Q: Which surface does this nanobody cover on its target, a plasmid stabilization system protein from Gemmata?

Target: MRCTVVWRETALQQLAEIWMGATDRETVNRAVDNVDAELLDDPDQKGEDYFGDRYILNSVIWALYHVVPGDLMVHVLQVGRIGIDRPHERAP

Starting nanobody: QVQLVESGGGLVQAGGSLRLSCAASGNIHSINVVGWYRQTPGSQRELVATIDGVFGGGAGNTNYVDSVKGRFTISGDNAKNTVYLQMSSLKPEDTAVYYCNLVEVDSSTVRVTDYWGQGTQVTVSS

Predicted complex (target, then binder):
């Protein structure tokens, strides 16, 4: 199932912060590209469950995402550095 | 195209204060981070402080390296397209060229671009 991947503002801001602080920007870029590409196909079959959302790890980053099956959409909600950052709690 | 111009550097005695400015020109994406870096001869640039989303009209989160916490304050003035570094209680080890770095993300392409200023010299005499 081919999906459209949309990065939400919070995730994009987190990406900018990760990139600014990175000593190896190429590794961050590659990890982001891999996450973006991996979520294009069957995103509901990838990653791990996280309270109705899903998360995936790639190299130095993790991404929290939500699959909208009826619209063939994936929303990247947050990104963080593996072993350093934790996902922020969603507002109720 | 974005350009950054740093100003406000100079010579100051230990314990003194300086305020650095980073003026941006051009259109800046709302997803941005501005950082101040500093560099001494023979060393890599080191990150000093960051502020998120200042050019998007938000009051962004700030972060500092431990060696400047409590002495330096980063802030922004969105109306003037300018970020500041207020430096207080200056020490000789703060002597360096200070650089402004703007990182922005294009929300449609998820592409990260950055820009650097030319640098401004800060010299703290003992």
């Amino acid at each position: 199932m081919r999906c459209t991947v949309v990065w939400r503002e919070t995730a994009l801001q987190q990406l900018a912060e990760i990139w600014m602080g990175a000593t190896d920007r190429e590794t961050v870029n590659r990890a982001v590209d891999n996450v973006d590409a991996e979520l294009l196909d069957d995103p509901d079959q990838k990653g791990e469950d996280y309270f109705g959302d899903r998360y995936i790890l790639n190299s130095v980053i993790w991404a929290l995402y939500h699959v909208v099956p009826g619209d063939l959409m994936v929303h990247v909600l947050q990104v963080g550095r593996i072993g350093i950052d934790r996902p922020h709690e969603r507002a109720p | 195209q974005v350009q950054l111009v740093e100003s406000g550097g100079g010579l100051v005695q230990a314990g003194g204060s300086l305020r650095l400015s980073c003026a941006a020109s051009g259109n800046i994406h709302s997803i941005n981070v501005v950082g101040w870096y500093r560099q001494t001869p023979g060393s890599q640039r080191e990150l000093v402080a960051t502020i998120d989303g200042v050019f998007g009209g938000g009051a962004g989160n700030t972060n500092y390296v431990d060696s400047v916490k409590g002495r330096f304050t980063i802030s922004g003035d969105n109306a003037k397209n300018t970020v500041y570094l207020q430096m207080s209680s200056l020490k000789p080890e703060d002597t360096a060229v200070y650089y402004c770095n703007l990182v922005e993300v294009d929300s449609s392409t998820v592409r990260v671009t950055d820009y650097w200023g030319q640098g401004t010299q800060v010299t703290v005499s003992s």

A: A mostly helical face, including target Leu12, Gln13, Ala16, Glu17, Trp19, Met20 and Arg25, plus Trp7 on a strand. Numbering is sequential along each chain, not by an antibody scheme. All structures and outcomes here are computational predictions, not experimental measurements.

Q: What follows from the nanobody replacements Asn32 to Ser, Glu104 to Arg, Ser107 to Pro and Val112 to Ile?

A: Asn32 makes a backbone hydrogen bond with target Gln13, Val112 contacts target Leu15 and Trp19, and the others touch little. The candidate ranks about level, so the starting design remains the parent. Ile112 keeps valine's partners.

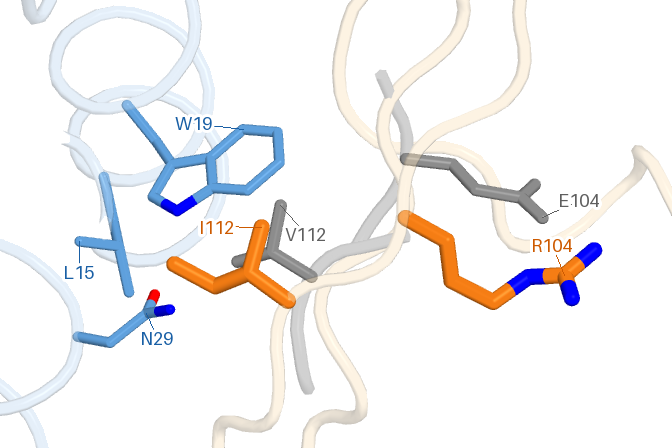
Val112 to Ile and Glu104 to Arg near target Leu15, Trp19 and Asn29, with old side chains gray, new ones orange and target residues blue. Only one of the repeated predictions is pictured each time, with dashes for its possible hydrogen bonds; some don't hold up in repeat predictions, and the text doesn't count them.

Q: And Asn32 to Asp, Asp52 to Asn, Val103 to Ala and Ser107 to Pro?

A: Asp52 lies against target Glu17, and Val103 against target Ala16, Trp19 and Met20. Predicted binding is much stronger, making this the parent. Asn52 hydrogen-bonds to Glu17, probably relieving charge repulsion, while Ala103 retains only Trp19. Individual contributions remain unresolved.

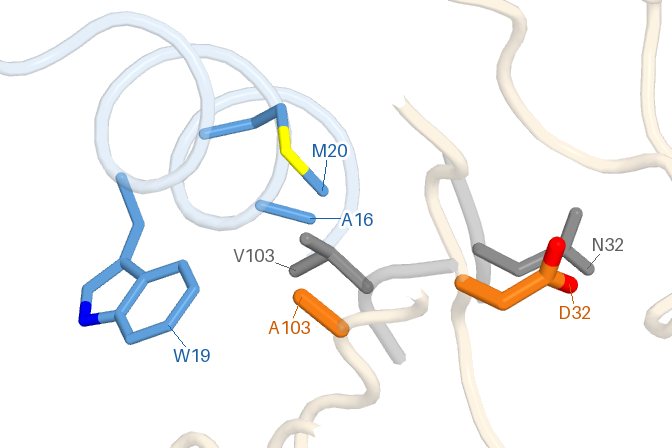
Val103 to Ala and Asn32 to Asp, with target Ala16, Trp19 and Met20.

Q: Leu102 to Phe with Val110 to Ile?

A: Leu102 has no steady partner; Val110 rests on target Trp7 and Val32. This ranks far worse. Ile110 adds target Leu12 and Phe102 stays unengaged, so contacts don't explain the drop.

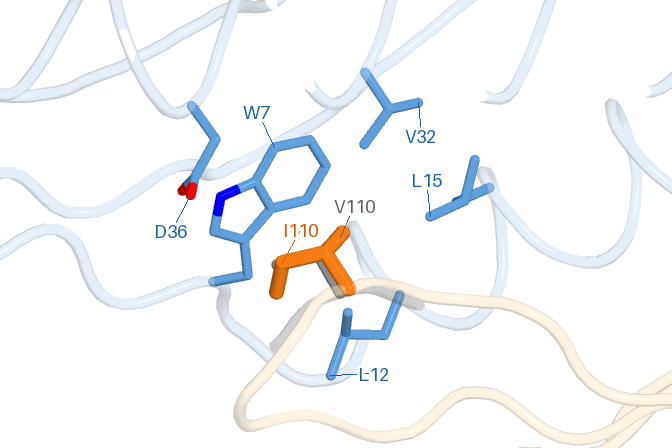
Val110 to Ile amid target Trp7, Leu12 and Val32.

Q: What about Ile31 to Gln, Val33 to Tyr, Gly35 to Tyr and Thr50 to Val?

A: Ile31 meets target Glu9, Leu12 and Gln13; the others border target Met20, with Val33 also on Ala16. The calculation strongly disfavors this candidate and finds no reliable pose. The tyrosines may be too bulky.

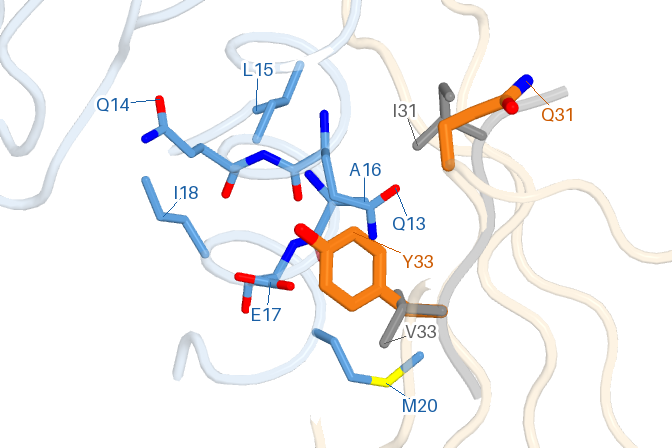
Val33 to Tyr and Ile31 to Gln, laid onto the parent's pose near target Gln13, Ala16 and Met20.

Q: Asp32 to Ser and Val33 to Ala?

A: Asp32 lacks a steady contact, while Val33 sits on target Ala16 and Met20. Predicted affinity increases, and both replacements carry forward. Ala33 keeps those partners, and nanobody Asn63 gains a hydrogen bond to target Glu17. A smaller side chain may seat the helix better.

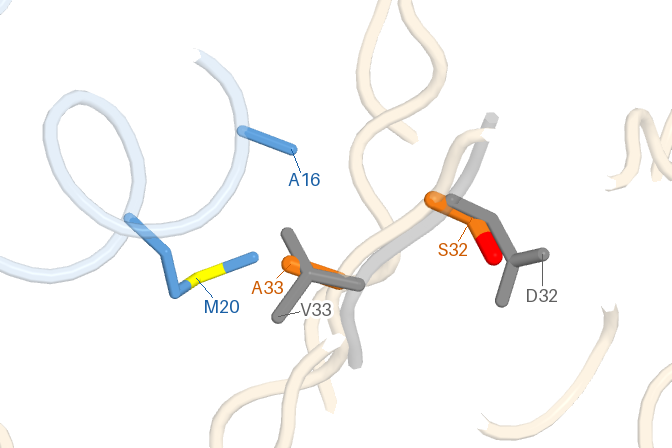
Val33 to Ala and Asp32 to Ser, with target Ala16 and Met20.

Q: How do Ser32 to Phe, Thr50 to Ser, Gly53 to Leu and Val110 to Glu fare?

A: Thr50 contacts target Met20 and Val110 the target's Trp7–Val32 patch; the others contribute little contact. Predicted binding is far weaker. The pose shifts, packing around Met20 loosens, and Glu110 approaches target Asp36, which probably repels it.

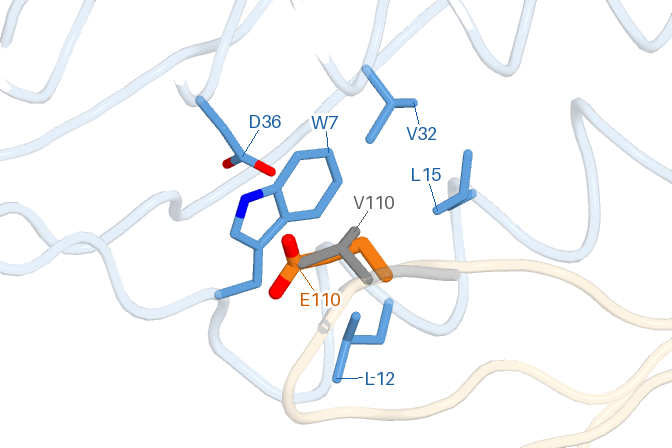
Val110 to Glu near target Trp7, Val32 and Asp36.

Q: Ile31 to Val with Val110 to Asn?

A: Ile31 reaches target Glu9, Leu12 and Gln13, and Val110 covers target Trp7 and Val32. The pair is expected to reduce affinity sharply. Val31 loses Glu9; Asn110 loses Val32 but hydrogen-bonds to target Asp36. That bond apparently cannot repay the lost packing.

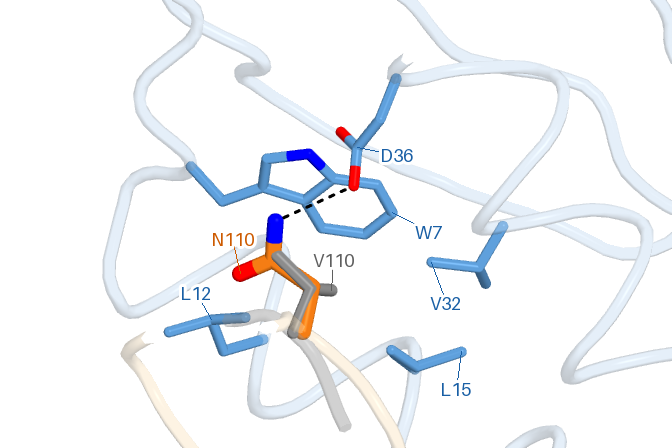
Val110 to Asn beside target Trp7, Val32 and Asp36.

Q: Gly58 to Tyr and Leu102 to Arg?

A: Gly58 has no steady contact, and Leu102 only grazes target Met20. This ranks better and becomes the parent. Tyr58 lies against target Gln13, plausibly adding useful buried surface, though Arg102, still peripheral, could contribute.

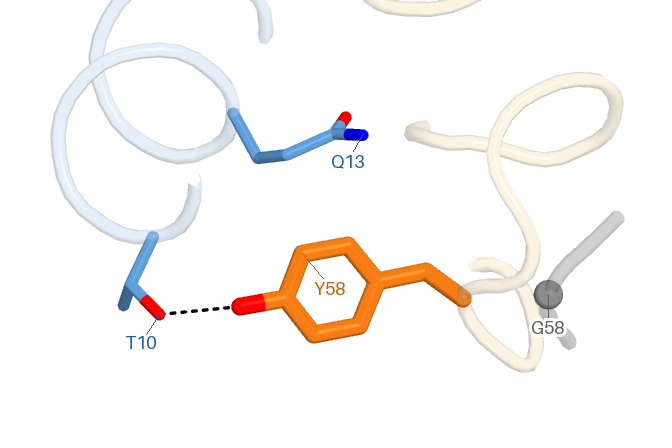
Gly58 to Tyr with target Thr10 and Gln13.

Q: Consider Ala33 to Val, Tyr58 to Ile, Ala103 to Leu and Asp114 to Ser.

A: Ala33 touches target Ala16 and Met20, and Tyr58 target Gln13. Ala103 and Asp114 contact target Trp19, and Asp114 forms a salt bridge with target Arg25. Predicted affinity decreases steeply, with no dependable pose. Crowding and removal of that bridge are both plausible causes.

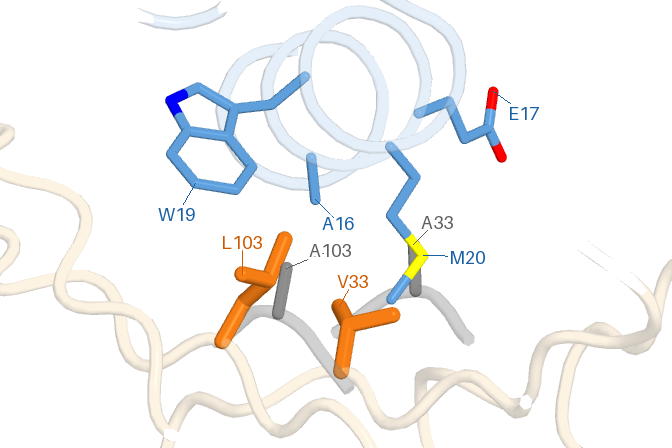
Ala33 to Val and Ala103 to Leu near target Ala16, Trp19 and Met20.

Q: Gly53 to Thr, Tyr58 to Asp, Asn101 to Leu and Ala103 to Leu?

A: Gly53 and Tyr58 adjoin target Gln13, and Ala103 target Trp19. Asn101 contacts target Met20 and hydrogen-bonds to Arg25. The candidate ranks far worse, its placement uncertain. Leu101 cannot make that side-chain bond, and Leu103 may not fit.

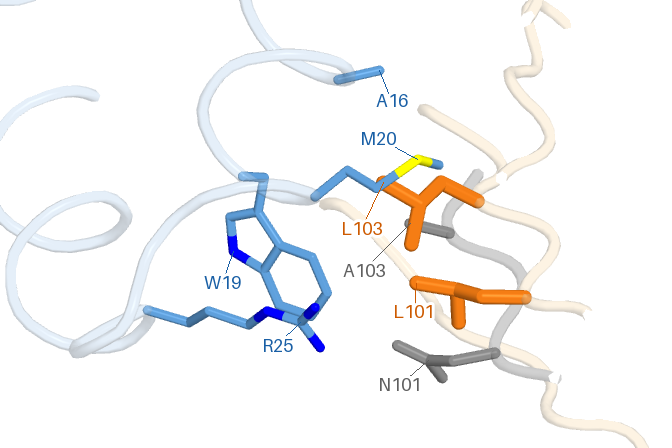
Ala103 to Leu and Asn101 to Leu, with target Trp19, Met20 and Arg25.

Q: What of Ser32 to Asn, Arg102 to Leu, Ala103 to Val and Thr109 to Ser?

A: Of these, only Ala103 has a firm contact, with target Trp19. The set is strongly disfavored by the calculation. Val103 regains target Ala16 and Met20, but nanobody Ala33 loses Ala16 and Asn52 its bond to the target Gln13 backbone. Valine may wedge the surfaces apart.

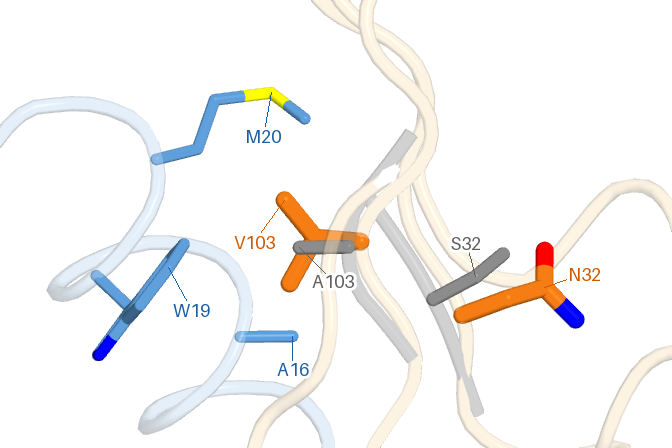
Ala103 to Val and Ser32 to Asn near target Ala16, Trp19 and Met20.

Q: Val34 to Trp with Val110 to Glu?

A: Val34 skims target Met20; Val110 occupies the target's Trp7–Val32 patch. Much weaker binding is predicted. Glu110 keeps both partners but brings its charge near target Asp36, a likely penalty. Trp34 gains no contact and might disturb the fold.

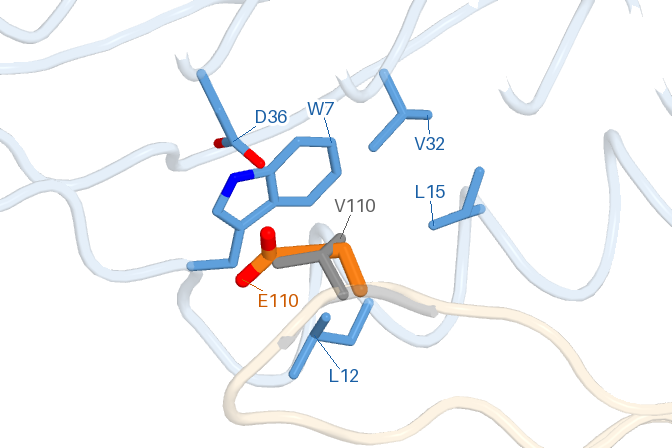
Val110 to Glu among target Trp7, Val32 and Asp36.

Q: Asn52 to Asp and Gly53 to Gln?

A: Asn52 hydrogen-bonds to target Glu17 and the backbone of Gln13, which Gly53 brushes. Predicted affinity decreases. Gln53 gains a backbone hydrogen bond with Gln13, but Asp52 loses asparagine's bonds and probably repels Glu17.

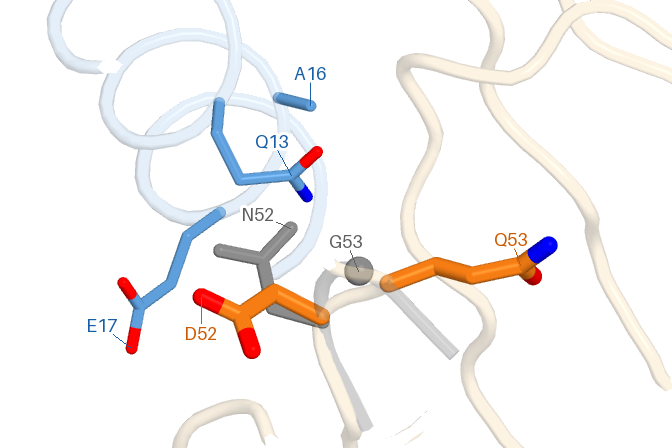
Asn52 to Asp and Gly53 to Gln, with target Gln13 and Glu17.

Q: How about Asn52 to Arg, Tyr58 to Phe, Val105 to Ala and Val110 to Ile?

A: In the parent, these contact target Glu17, Gln13, Ala16 and the Trp7–Val32 patch, respectively. Predicted binding is essentially unchanged, so the parent stays. Arg52 forms a salt bridge with Glu17, perhaps offset as Phe58 leaves Gln13 and hydrogen bonds to target Arg25 disappear. Ile110 is evidently tolerable here, casting suspicion on Phe102 earlier.

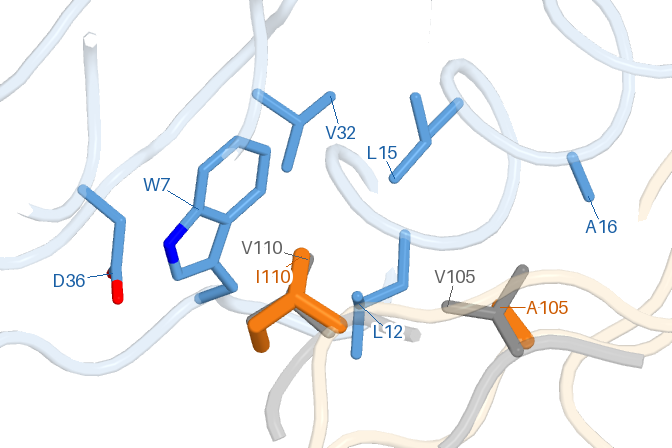
Val110 to Ile and Val105 to Ala near target Trp7, Leu12, Ala16 and Val32.

Q: Ala33 to Val with Tyr58 to Gly?

A: Ala33 meets target Ala16 and Met20, and Tyr58 target Gln13. This ranks worse. Val33 keeps its partners, but Gly58 leaves Gln13 and nanobody Asn52 loses its bond to that residue's backbone, suggesting a looser hold there.

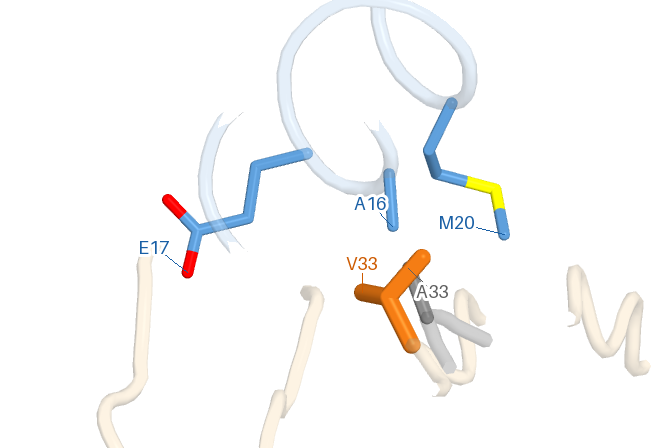
Ala33 to Val beside target Ala16, Glu17 and Met20.

Q: Tyr58 to Gly with Val110 to Gly?

A: Tyr58 rests on target Gln13, and Val110 on target Trp7 and Val32. Predicted affinity decreases greatly, and no convincing pose emerges. Removing both side chains probably sacrifices packing at separate sites.

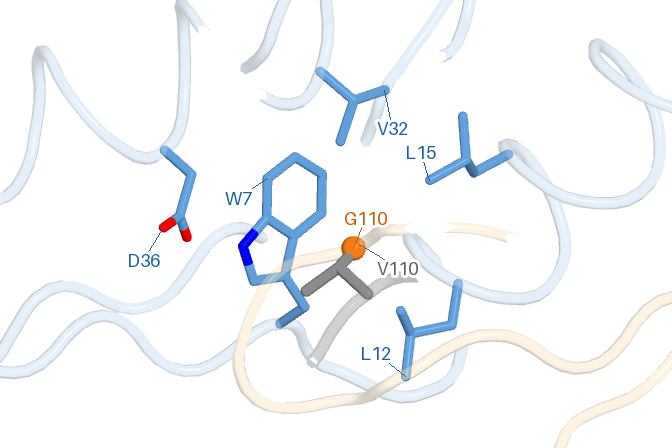
Val110 to Gly near target Trp7 and Val32.

Q: Asn101 to Gln and Val112 to Arg?

A: Asn101 engages target Met20 and Arg25; Val112 lies on target Trp19. The candidate ranks far worse. Arg112 hydrogen-bonds to target Asn29 and pairs with target Asp33, yet position 101 and nanobody Tyr37 both lose their bonds to Arg25. The longer side chains may disrupt the central fit.

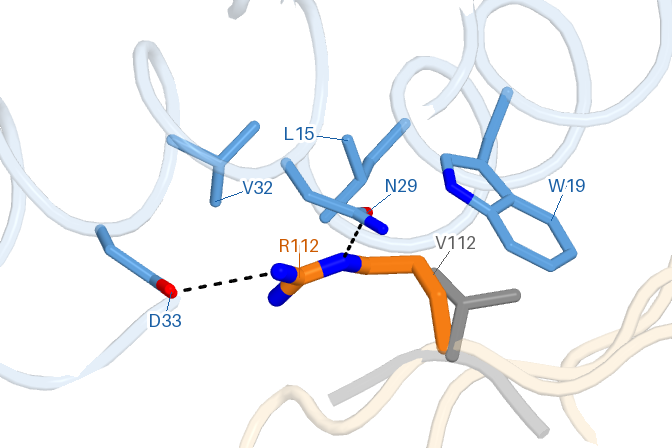
Val112 to Arg with target Trp19, Asn29 and Asp33.

Q: Val105 to Leu and Val112 to Arg?

A: These valines contact target Ala16 and Trp19, respectively. Predicted binding is much weaker, without a trustworthy pose. Extra bulk against the helix is a possible cause.

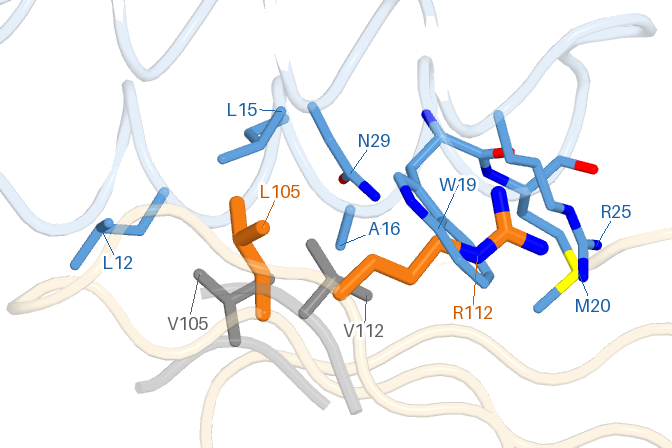
Val112 to Arg and Val105 to Leu, laid onto the parent's pose near target Leu15, Ala16 and Trp19.

Q: Ala33 to Val with Pro107 to Ser?

A: Ala33 contacts target Ala16 and Met20, while Pro107 grazes target Leu12. The pair is expected to reduce affinity. Val33 adds target Glu17, but nanobody Asn52 again loses its bond to the target Gln13 backbone. That recurrence implicates valine's bulk, although losing proline's rigidity could also matter.

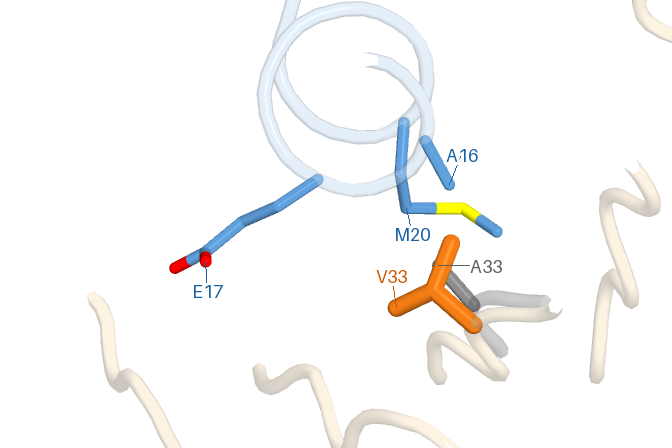
Ala33 to Val with target Ala16, Glu17 and Met20.

Q: Which design ranks best overall?

A: The parent carrying Ser32, Ala33, Asn52, Tyr58, Arg102, Ala103 and Pro107. It ranks far better than the start, with a confidently predicted interface.

Its sequence: QVQLVESGGGLVQAGGSLRLSCAASGNIHSISAVGWYRQTPGSQRELVATINGVFGGYAGNTNYVDSVKGRFTISGDNAKNTVYLQMSSLKPEDTAVYYCNRAEVDPSTVRVTDYWGQGTQVTVSS

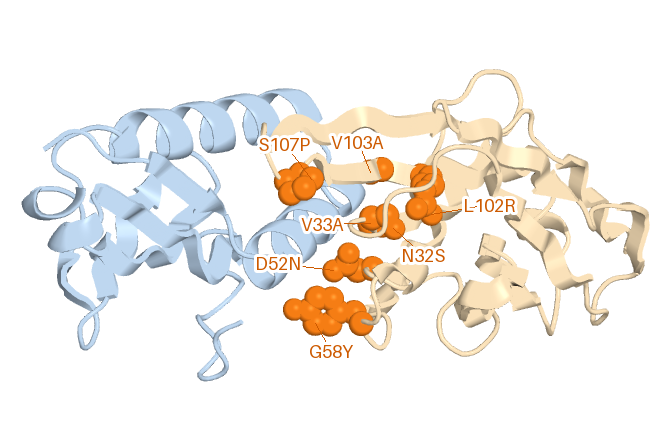
The final complex, target pale blue and nanobody pale orange, with side chains that differ from the start as orange spheres.

Q: What does this target want from a binder?

A: The predictions favor small side chains against target Ala16, Trp19 and Met20: alanine at nanobody positions 33 and 103, flanked by valines at 105 and 112. Position 110 suits a compact hydrophobic residue over target Trp7 and Val32, and Tyr58 suits target Gln13.

Polar partners complete the modelled interface. Nanobody Asn52, Asn61 and Asn63 hydrogen-bond to target Glu17, while Tyr37, Asn101 and Asp114 hold target Arg25.

The calculation disfavors acids at 52 and 110, near target Glu17 and Asp36, along with asparagine or glycine at 110 and added bulk against the central helix. Because replacements come in groups, these preferences are inferences from recurring patterns.